Engineer: The target is a DUF6504 domain-containing protein from Clostridia, or possibly one domain of it: MEPTKLRVEWNKKRTPRFCWQGKWYTVQAMLDRWKDTGEWWKGDTPKLFLRLLAGQGVWEVYRDLQSGEWFLYRRYD

The starting binder is a nanobody: QVQLQESGGGLVQAGGSLRLSCAVSGIPSSRLRHYWYRQAPGKQRELVAIINRDGQPFYADSAKGRFTISRDNTKNTVYLQMDNLKPEDTAVYYCNASRGRDDYWGQGTQVTVSS

Folding the sequences together gives this model.
Amino acid sequence: MEPTKLRVEWNKKRTPRFCWQGKWYTVQAMLDRWKDTGEWWKGDTPKLFLRLLAGQGVWEVYRDLQSGEWFLYRRYD
Amino acid sequence: QVQLQESGGGLVQAGGSLRLSCAVSGIPSSRLRHYWYRQAPGKQRELVAIINRDGQPFYADSAKGRFTISRDNTKNTVYLQMDNLKPEDTAVYYCNASRGRDDYWGQGTQVTVSS
Repeated sequence: MEPTKLRVEWNKKRTPRFCWQGKWYTVQAMLDRWKDTGEWWKGDTPKLFLRLLAGQGVWEVYRDLQSGEWFLYRRYD
Repeated sequence: QVQLQESGGGLVQAGGSLRLSCAVSGIPSSRLRHYWYRQAPGKQRELVAIINRDGQPFYADSAKGRFTISRDNTKNTVYLQMDNLKPEDTAVYYCNASRGRDDYWGQGTQVTVSS
């Protein structure tokens, strides 16, 4: 399965948000962050993970540190 | 090994109260962010409440004003006090906790609210 790419707006002076399936979600809080290199010997790239509170739920997203693009990793609901 | 075990569920009349417990073993609860989720039959699991490591809570809209999340460090236990219960609150309630990439789940406790 291809990772779900996210459009994000959080490098600005405005309230951070991201778009998933055509809907914008305002980030209420960053709950956690961590880095993971994965299986670099198999071609995995380093990633910065964020766990976010948005839209009445918890979201995990990551930035591929090689491409700079953001992706959905997991929803808790 | 970290384990979470829920208790305190049961059958209660509408308007009543229950207190759920999430007993934590293998790590001090204060090192984790704790969450309560619930899942009714045929529905997606939904967030109910969060307690941060510093004790600051968050409540989903369905829980605000009726539910209170808290932590007792001496008992290494997180609680969900549920007041003014409604039939719509009927679900399996799950304790969840996280620390960075680590993520832990309990097995759930059934709450049934009768009219």

Where does it sit?

Analyst: Against the target's strands, covering hydrophobic Leu31, Trp34, Leu53 and Val58 and charged Asp32, Asp36 and Arg51, and reaching loop residues Gln56 and Tyr76. Every structure and outcome here is computed rather than measured. Numbering is sequential along each chain, without an antibody scheme. Each variant is built on, and compared with, the best design so far, called the template.

Engineer: What do F58Y in CDR2 and R101P in CDR3 do?

Analyst: Predicted binding is about the same, so the template stays. Tyr58 still rests on target Leu53 and adds a hydrogen bond to Gln56. Pro101 keeps contact with target Trp34 but loses arginine's salt bridge to Asp36 and hydrogen bond to the Lys35 backbone. Gains and losses may cancel.

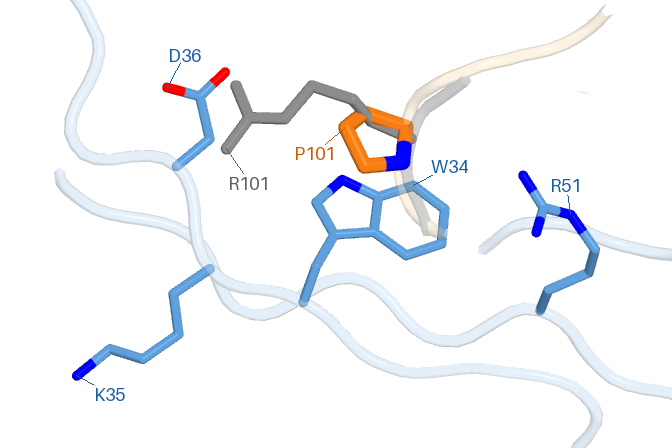
R101P beside target Trp34, Lys35 and Asp36, with the old side chain gray, the new one orange and target residues blue. These views use one predicted model apiece and draw its polar contacts as dashes; the text goes by what most predictions agree on, which may be fewer bonds.

Engineer: And S98Y with R101D, both in CDR3?

Analyst: They are predicted to destabilize the complex greatly, and no reliable pose emerges. In the template, Ser98 hydrogen-bonds to target Arg51 and Arg101 pairs with target Asp36. Tyrosine may crowd the first spot, while aspartate would face a like charge at the second.

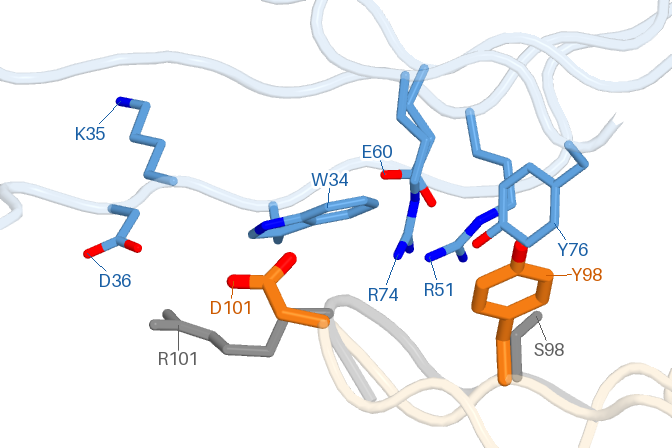
S98Y and R101D laid onto the template's pose, near target Trp34, Asp36 and Arg51.

Engineer: What about R99Y and G100I in the same loop?

Analyst: This variant is predicted to bind far worse and cannot be placed with confidence. Arg99 only grazes target Asp32, whereas the Gly100 backbone hydrogen-bonds to target Asp32 and Arg51. Isoleucine, which branches close to the backbone, might distort those bonds, but either mutation could be responsible.

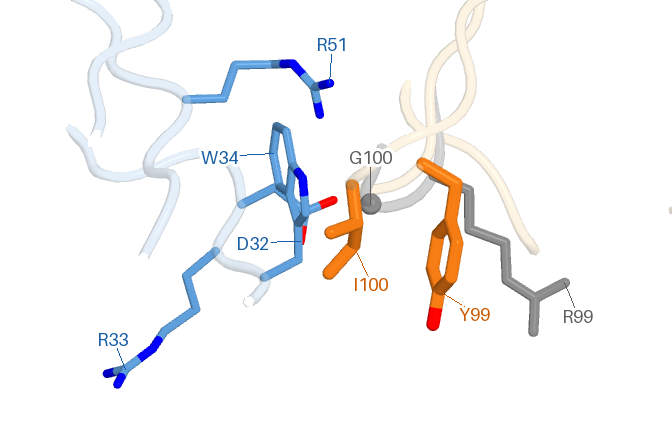
R99Y and G100I overlaid on the template's pose, near target Asp32, Trp34 and Arg51.

Engineer: How does F58L fare with D102Y in CDR3?

Analyst: Predicted stability hardly moves, and neither is kept. Leu58 makes less contact with target Leu53 than phenylalanine does, and binder Asp61 loses its backbone hydrogen bond to target Gln56. Residue 102 skims target Arg51 either way, which may be why it tolerates so different a side chain.

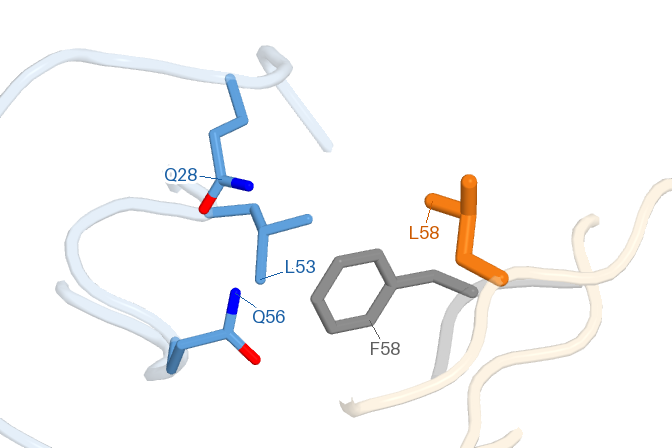
F58L with target Gln28, Leu53 and Gln56.

Engineer: And P57L in CDR2 with D103N in CDR3?

Analyst: The pair is predicted to stabilize the complex, and both enter the template. Neither proline nor leucine at 57 steadily touches the target. Asn103 gives up aspartate's salt bridge to target Arg74, but stays against Tyr76 and now hydrogen-bonds to it, a role that suits an amide. Meanwhile, binder Arg33 replaces binder Arg53 as the salt-bridge partner of target Asp32. The two mutations' contributions cannot be separated.

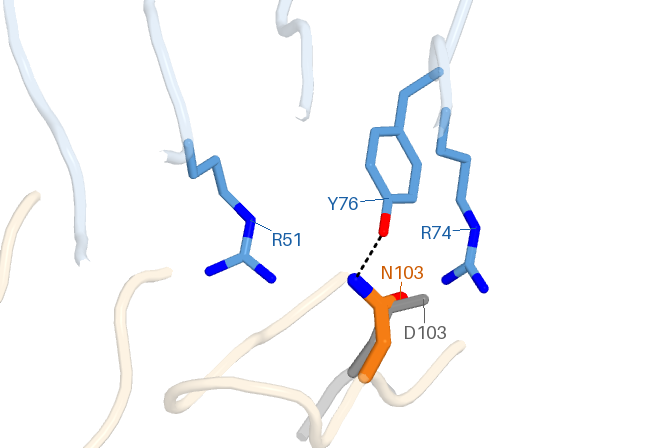
D103N with target Arg51, Arg74 and Tyr76.

Engineer: What happens with I50R and F58S in CDR2?

Analyst: Binding is predicted to be much worse, with no dependable pose. Ile50 lies at the edge of target Leu31, Leu53 and Val58, and Phe58 presses on that same Leu53. A charge and a small polar group probably make poor partners for this greasy patch.

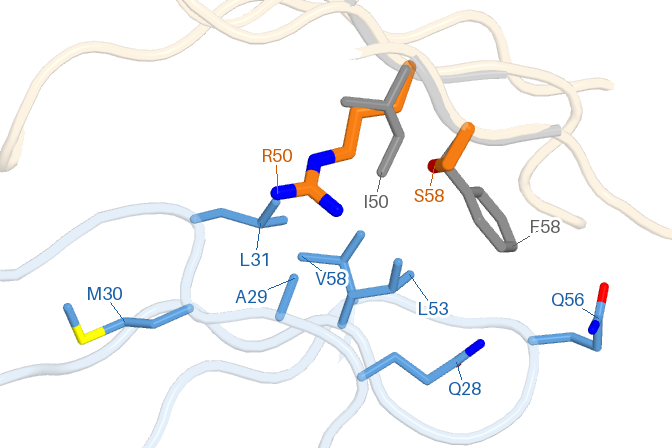
I50R and F58S laid onto the template's pose, by target Leu31, Leu53 and Val58.

Engineer: How about R33Y in CDR1 with N103G?

Analyst: That combination is predicted to destabilize the complex. Tyr33 preserves the hydrogen bond to the target's Leu31 backbone and the packing against Leu31 and Asp32, but cannot form a salt bridge. Gly103 loses both the hydrogen bond and the packing with target Tyr76. Either loss could matter.

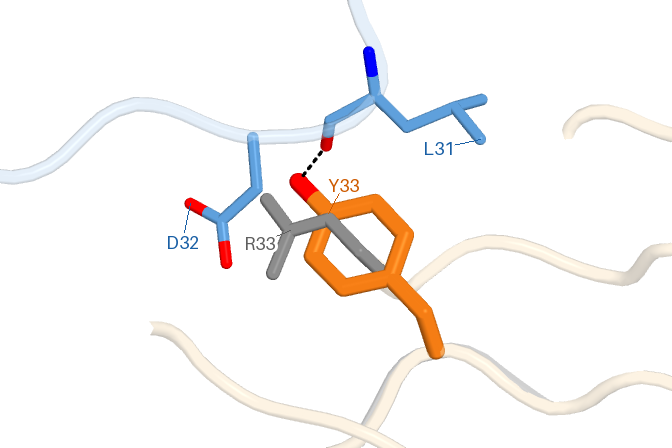
R33Y with target Leu31 and Asp32.

Engineer: And F58Q with G100I?

Analyst: A large destabilization is predicted, and the binder's placement becomes uncertain. Glutamine puts a polar group where a ring covers target Leu53, and isoleucine may again disturb the backbone bonds to target Asp32 and Arg51. G100I recurs in poor variants, though never alone.

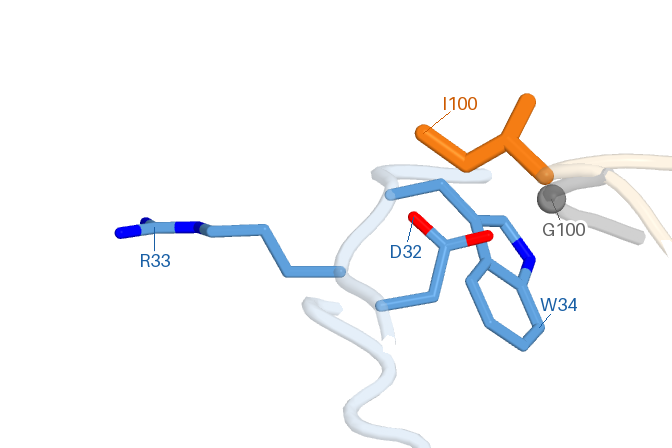
G100I overlaid on the template's pose, near target Asp32, Arg33 and Trp34.

Engineer: What of Y35R in CDR1 with I50L?

Analyst: The variant is predicted to bind far worse, without a trustworthy pose. Tyr35 normally leans on target Val58, with binder Ile50 bordering the same patch. Burying arginine there seems costly, although leucine's different shape could contribute.

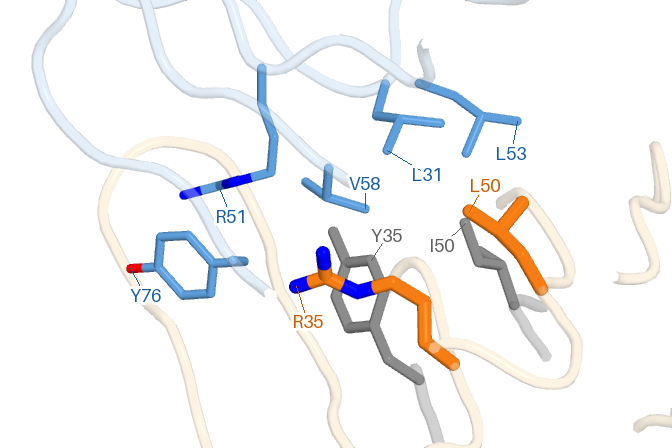
Y35R and I50L with target Leu31, Leu53 and Val58.

Engineer: And Y35F with R99Y?

Analyst: These are predicted to destabilize the complex severely. Phe35 still contacts target Val58 and also reaches Leu31, while Tyr99, like arginine, only brushes target Asp32. The contacts do not explain the drop.

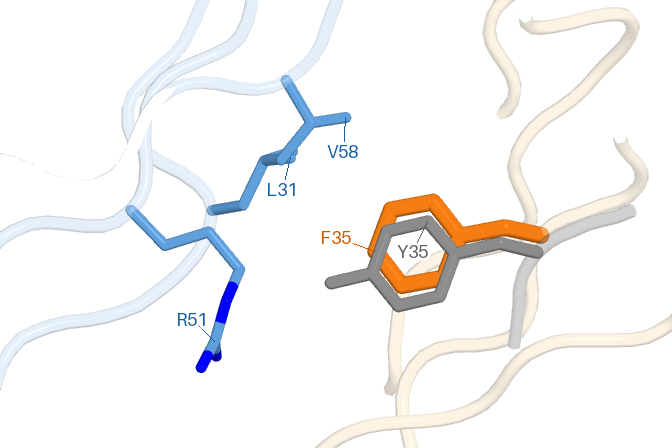
Y35F with target Leu31, Arg51 and Val58.

Engineer: What do G100Y and N103Y give?

Analyst: Much worse predicted binding. Tyr100 gains contact with target Trp34 and retains the backbone bond to Arg51, but loses the one to Asp32. Tyr103 lies against target Arg74 and Tyr76 without asparagine's hydrogen bond. Binder Arg33 and Leu47 also lose some packing. The added ring contacts apparently fail to repay these losses.

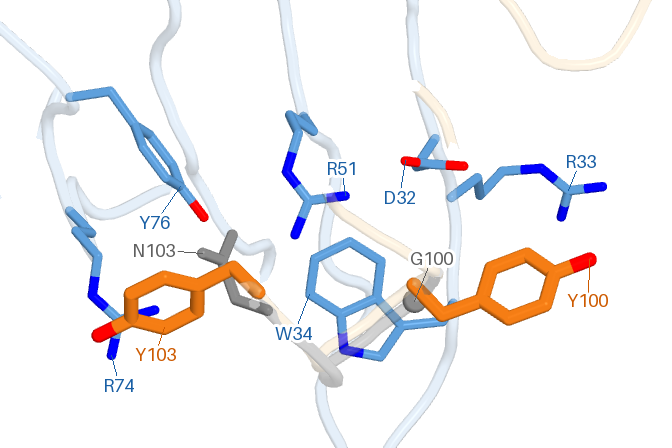
G100Y and N103Y with target Asp32, Trp34, Arg51, Arg74 and Tyr76.

Engineer: How does N52I in CDR2 do with S98D?

Analyst: It is predicted to bind worse. Ile52 fits closer to target Leu31 than asparagine does, and Asp98 turns serine's hydrogen bond with target Arg51 into a salt bridge. However, binder Arg33 now sits near that same positive residue, and binder Leu47 leaves target Val58. Repulsion, or the cost of stripping water from aspartate, may outweigh the gains.

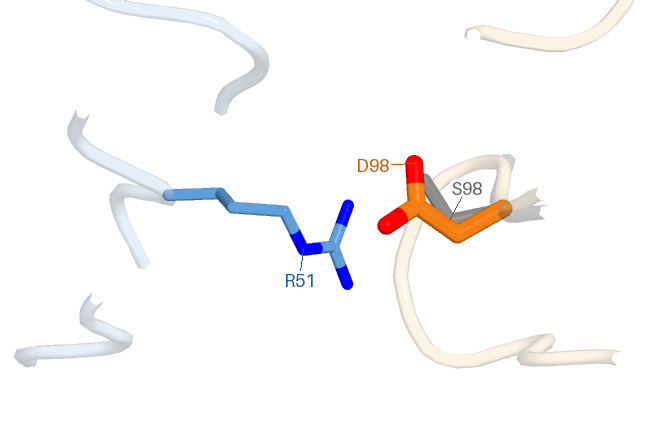
S98D with target Arg51.

Engineer: And R33K with N103H?

Analyst: The complex is predicted to be strongly destabilized. Lys33 keeps the hydrogen bond to the target's Leu31 backbone and the salt bridge to Asp32. His103 loses the hydrogen bond and most contact with target Tyr76. That is the more visible change, though it may not account for the whole effect.

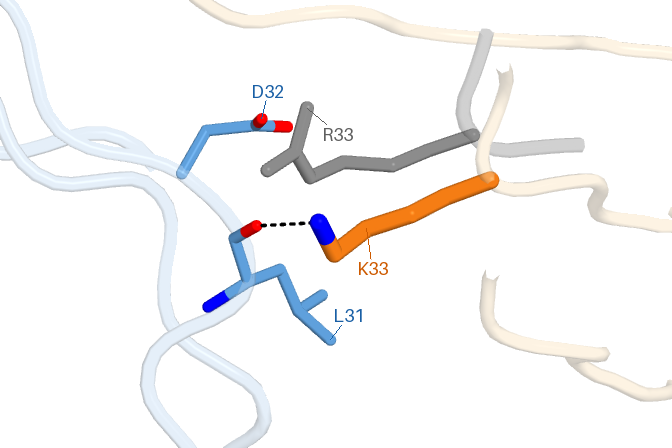
R33K with target Leu31 and Asp32.

Engineer: What about R33T with N52T?

Analyst: This variant is predicted to bind better and becomes the template. Thr33 gives up arginine's bonds to target Leu31 and Asp32, and residue 52 only grazes Leu31 before and after. Binder Arg53 regains its salt bridge with target Asp32, and binder Phe58 now covers target Ala29, Leu31 and Leu53. A shorter residue at 33 may let CDR2 settle closer, but neither threonine is tested alone.

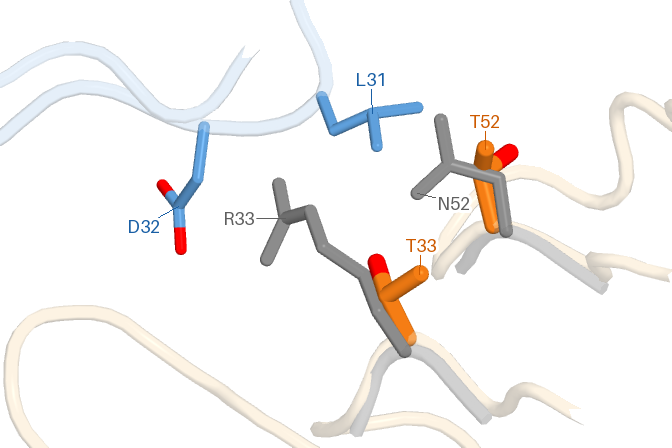
R33T and N52T with target Leu31 and Asp32.

Engineer: How do F58Y and R101P behave on this template?

Analyst: They leave predicted binding essentially unchanged and are not adopted. Tyr58 covers the same target residues as phenylalanine. Pro101 stays on target Trp34 without the Asp36 salt bridge, suggesting that this bridge contributes little.

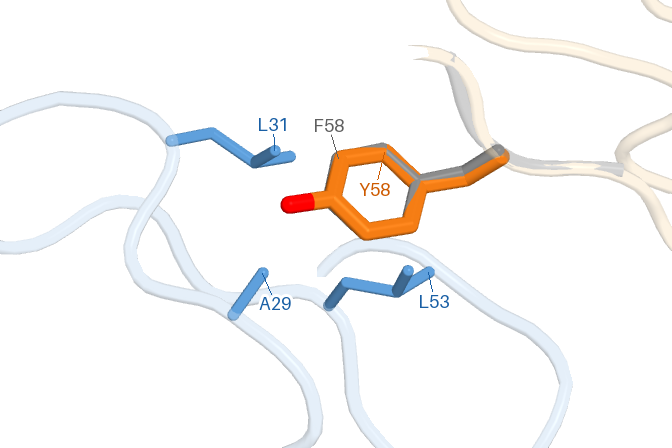
F58Y with target Ala29, Leu31 and Leu53.

Engineer: And R101P with N103S?

Analyst: The prediction is level with the template, which stays. Proline again drops the bridge to target Asp36, and Ser103 keeps only a faint contact with target Tyr76. Asparagine's hydrogen bond therefore looks dispensable here, so its loss alone is unlikely to explain the earlier setbacks.

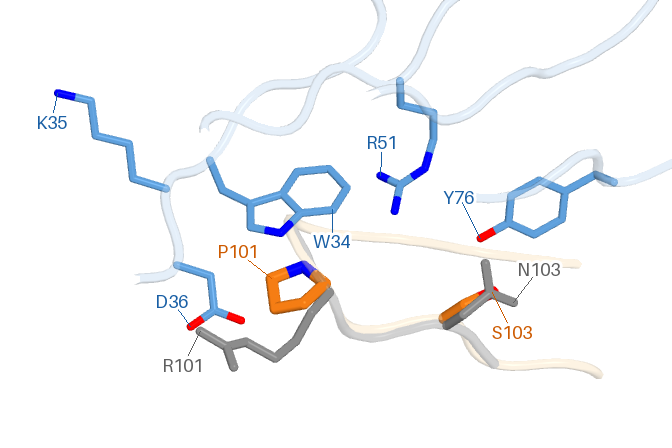
R101P and N103S with target Trp34, Asp36 and Tyr76.

Engineer: What comes of R53Y in CDR2 with G100F?

Analyst: Predicted stability is about equal, so neither carries forward. Tyr53 loses the salt bridge to target Asp32 and just reaches Leu31. Phe100 retains the backbone bonds to target Asp32 and Arg51 while packing against Asp32 and Trp34. A large residue can evidently fit here, perhaps provided those bonds survive.

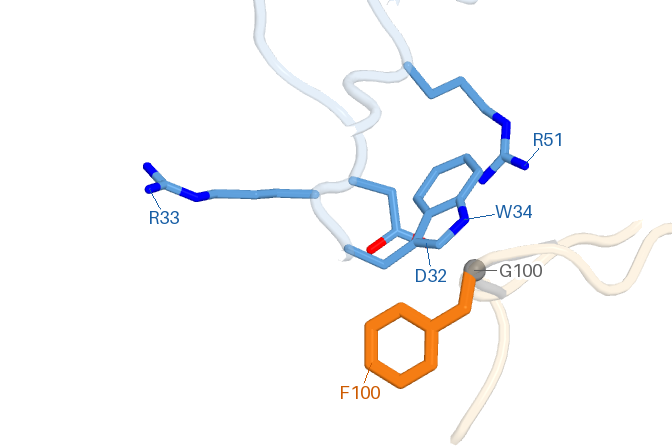
G100F with target Asp32, Trp34 and Arg51.

Engineer: And R53I with F58Y?

Analyst: No real change in binding is predicted, and the template stands. Ile53 has no lasting target contact, while Tyr58 preserves the ring's packing. Arginine's bridge to target Asp32 appears to be optional.

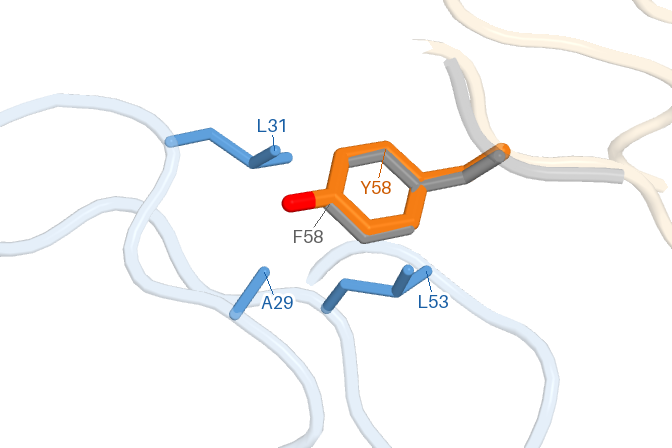
F58Y beside target Ala29, Leu31 and Leu53.

Engineer: Which design comes out best overall?

Analyst: The one carrying R33T, N52T, P57L and D103N. It is predicted to bind far better than the starting nanobody, with moderate confidence in the modelled interface. Its sequence is: QVQLQESGGGLVQAGGSLRLSCAVSGIPSSRLTHYWYRQAPGKQRELVAIITRDGQLFYADSAKGRFTISRDNTKNTVYLQMDNLKPEDTAVYYCNASRGRDNYWGQGTQVTVSS

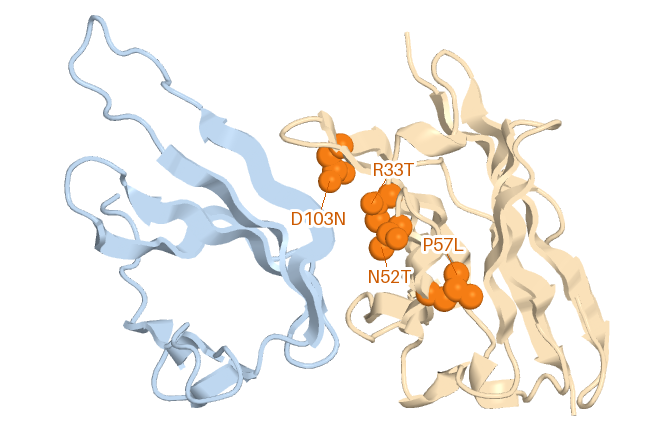
The final complex, with the target pale blue, the binder pale orange and the side chains that differ from the start as orange spheres.

Engineer: So what does this target want from a binder?

Analyst: The predictions favor hydrophobic cover for target Ala29, Leu31, Leu53 and Val58, supplied by binder Tyr35, Ile50 and Phe58, with tyrosine or leucine tolerated at 58. Around target Tyr76, they favor the binder's framework rings Tyr37 and Trp105, which no variant tests, plus a small, neutral polar residue at 103. Binder Ser98 holds target Arg51, and the backbone at 100 should reach both that residue and target Asp32. Threonines at binder positions 33 and 52 are favored as a pair, while the salt bridges from binder Arg53 and Arg101 seem replaceable.

The predictions argue against arginine at binder position 35 or 50, serine or glutamine at 58, tyrosine or aspartate at 98, tyrosine at 99, isoleucine or tyrosine at 100, aspartate at 101, and glycine, histidine or tyrosine at 103. Even Y35F deserves caution. Each warning comes from paired mutations, so some of these residues may be harmless alone.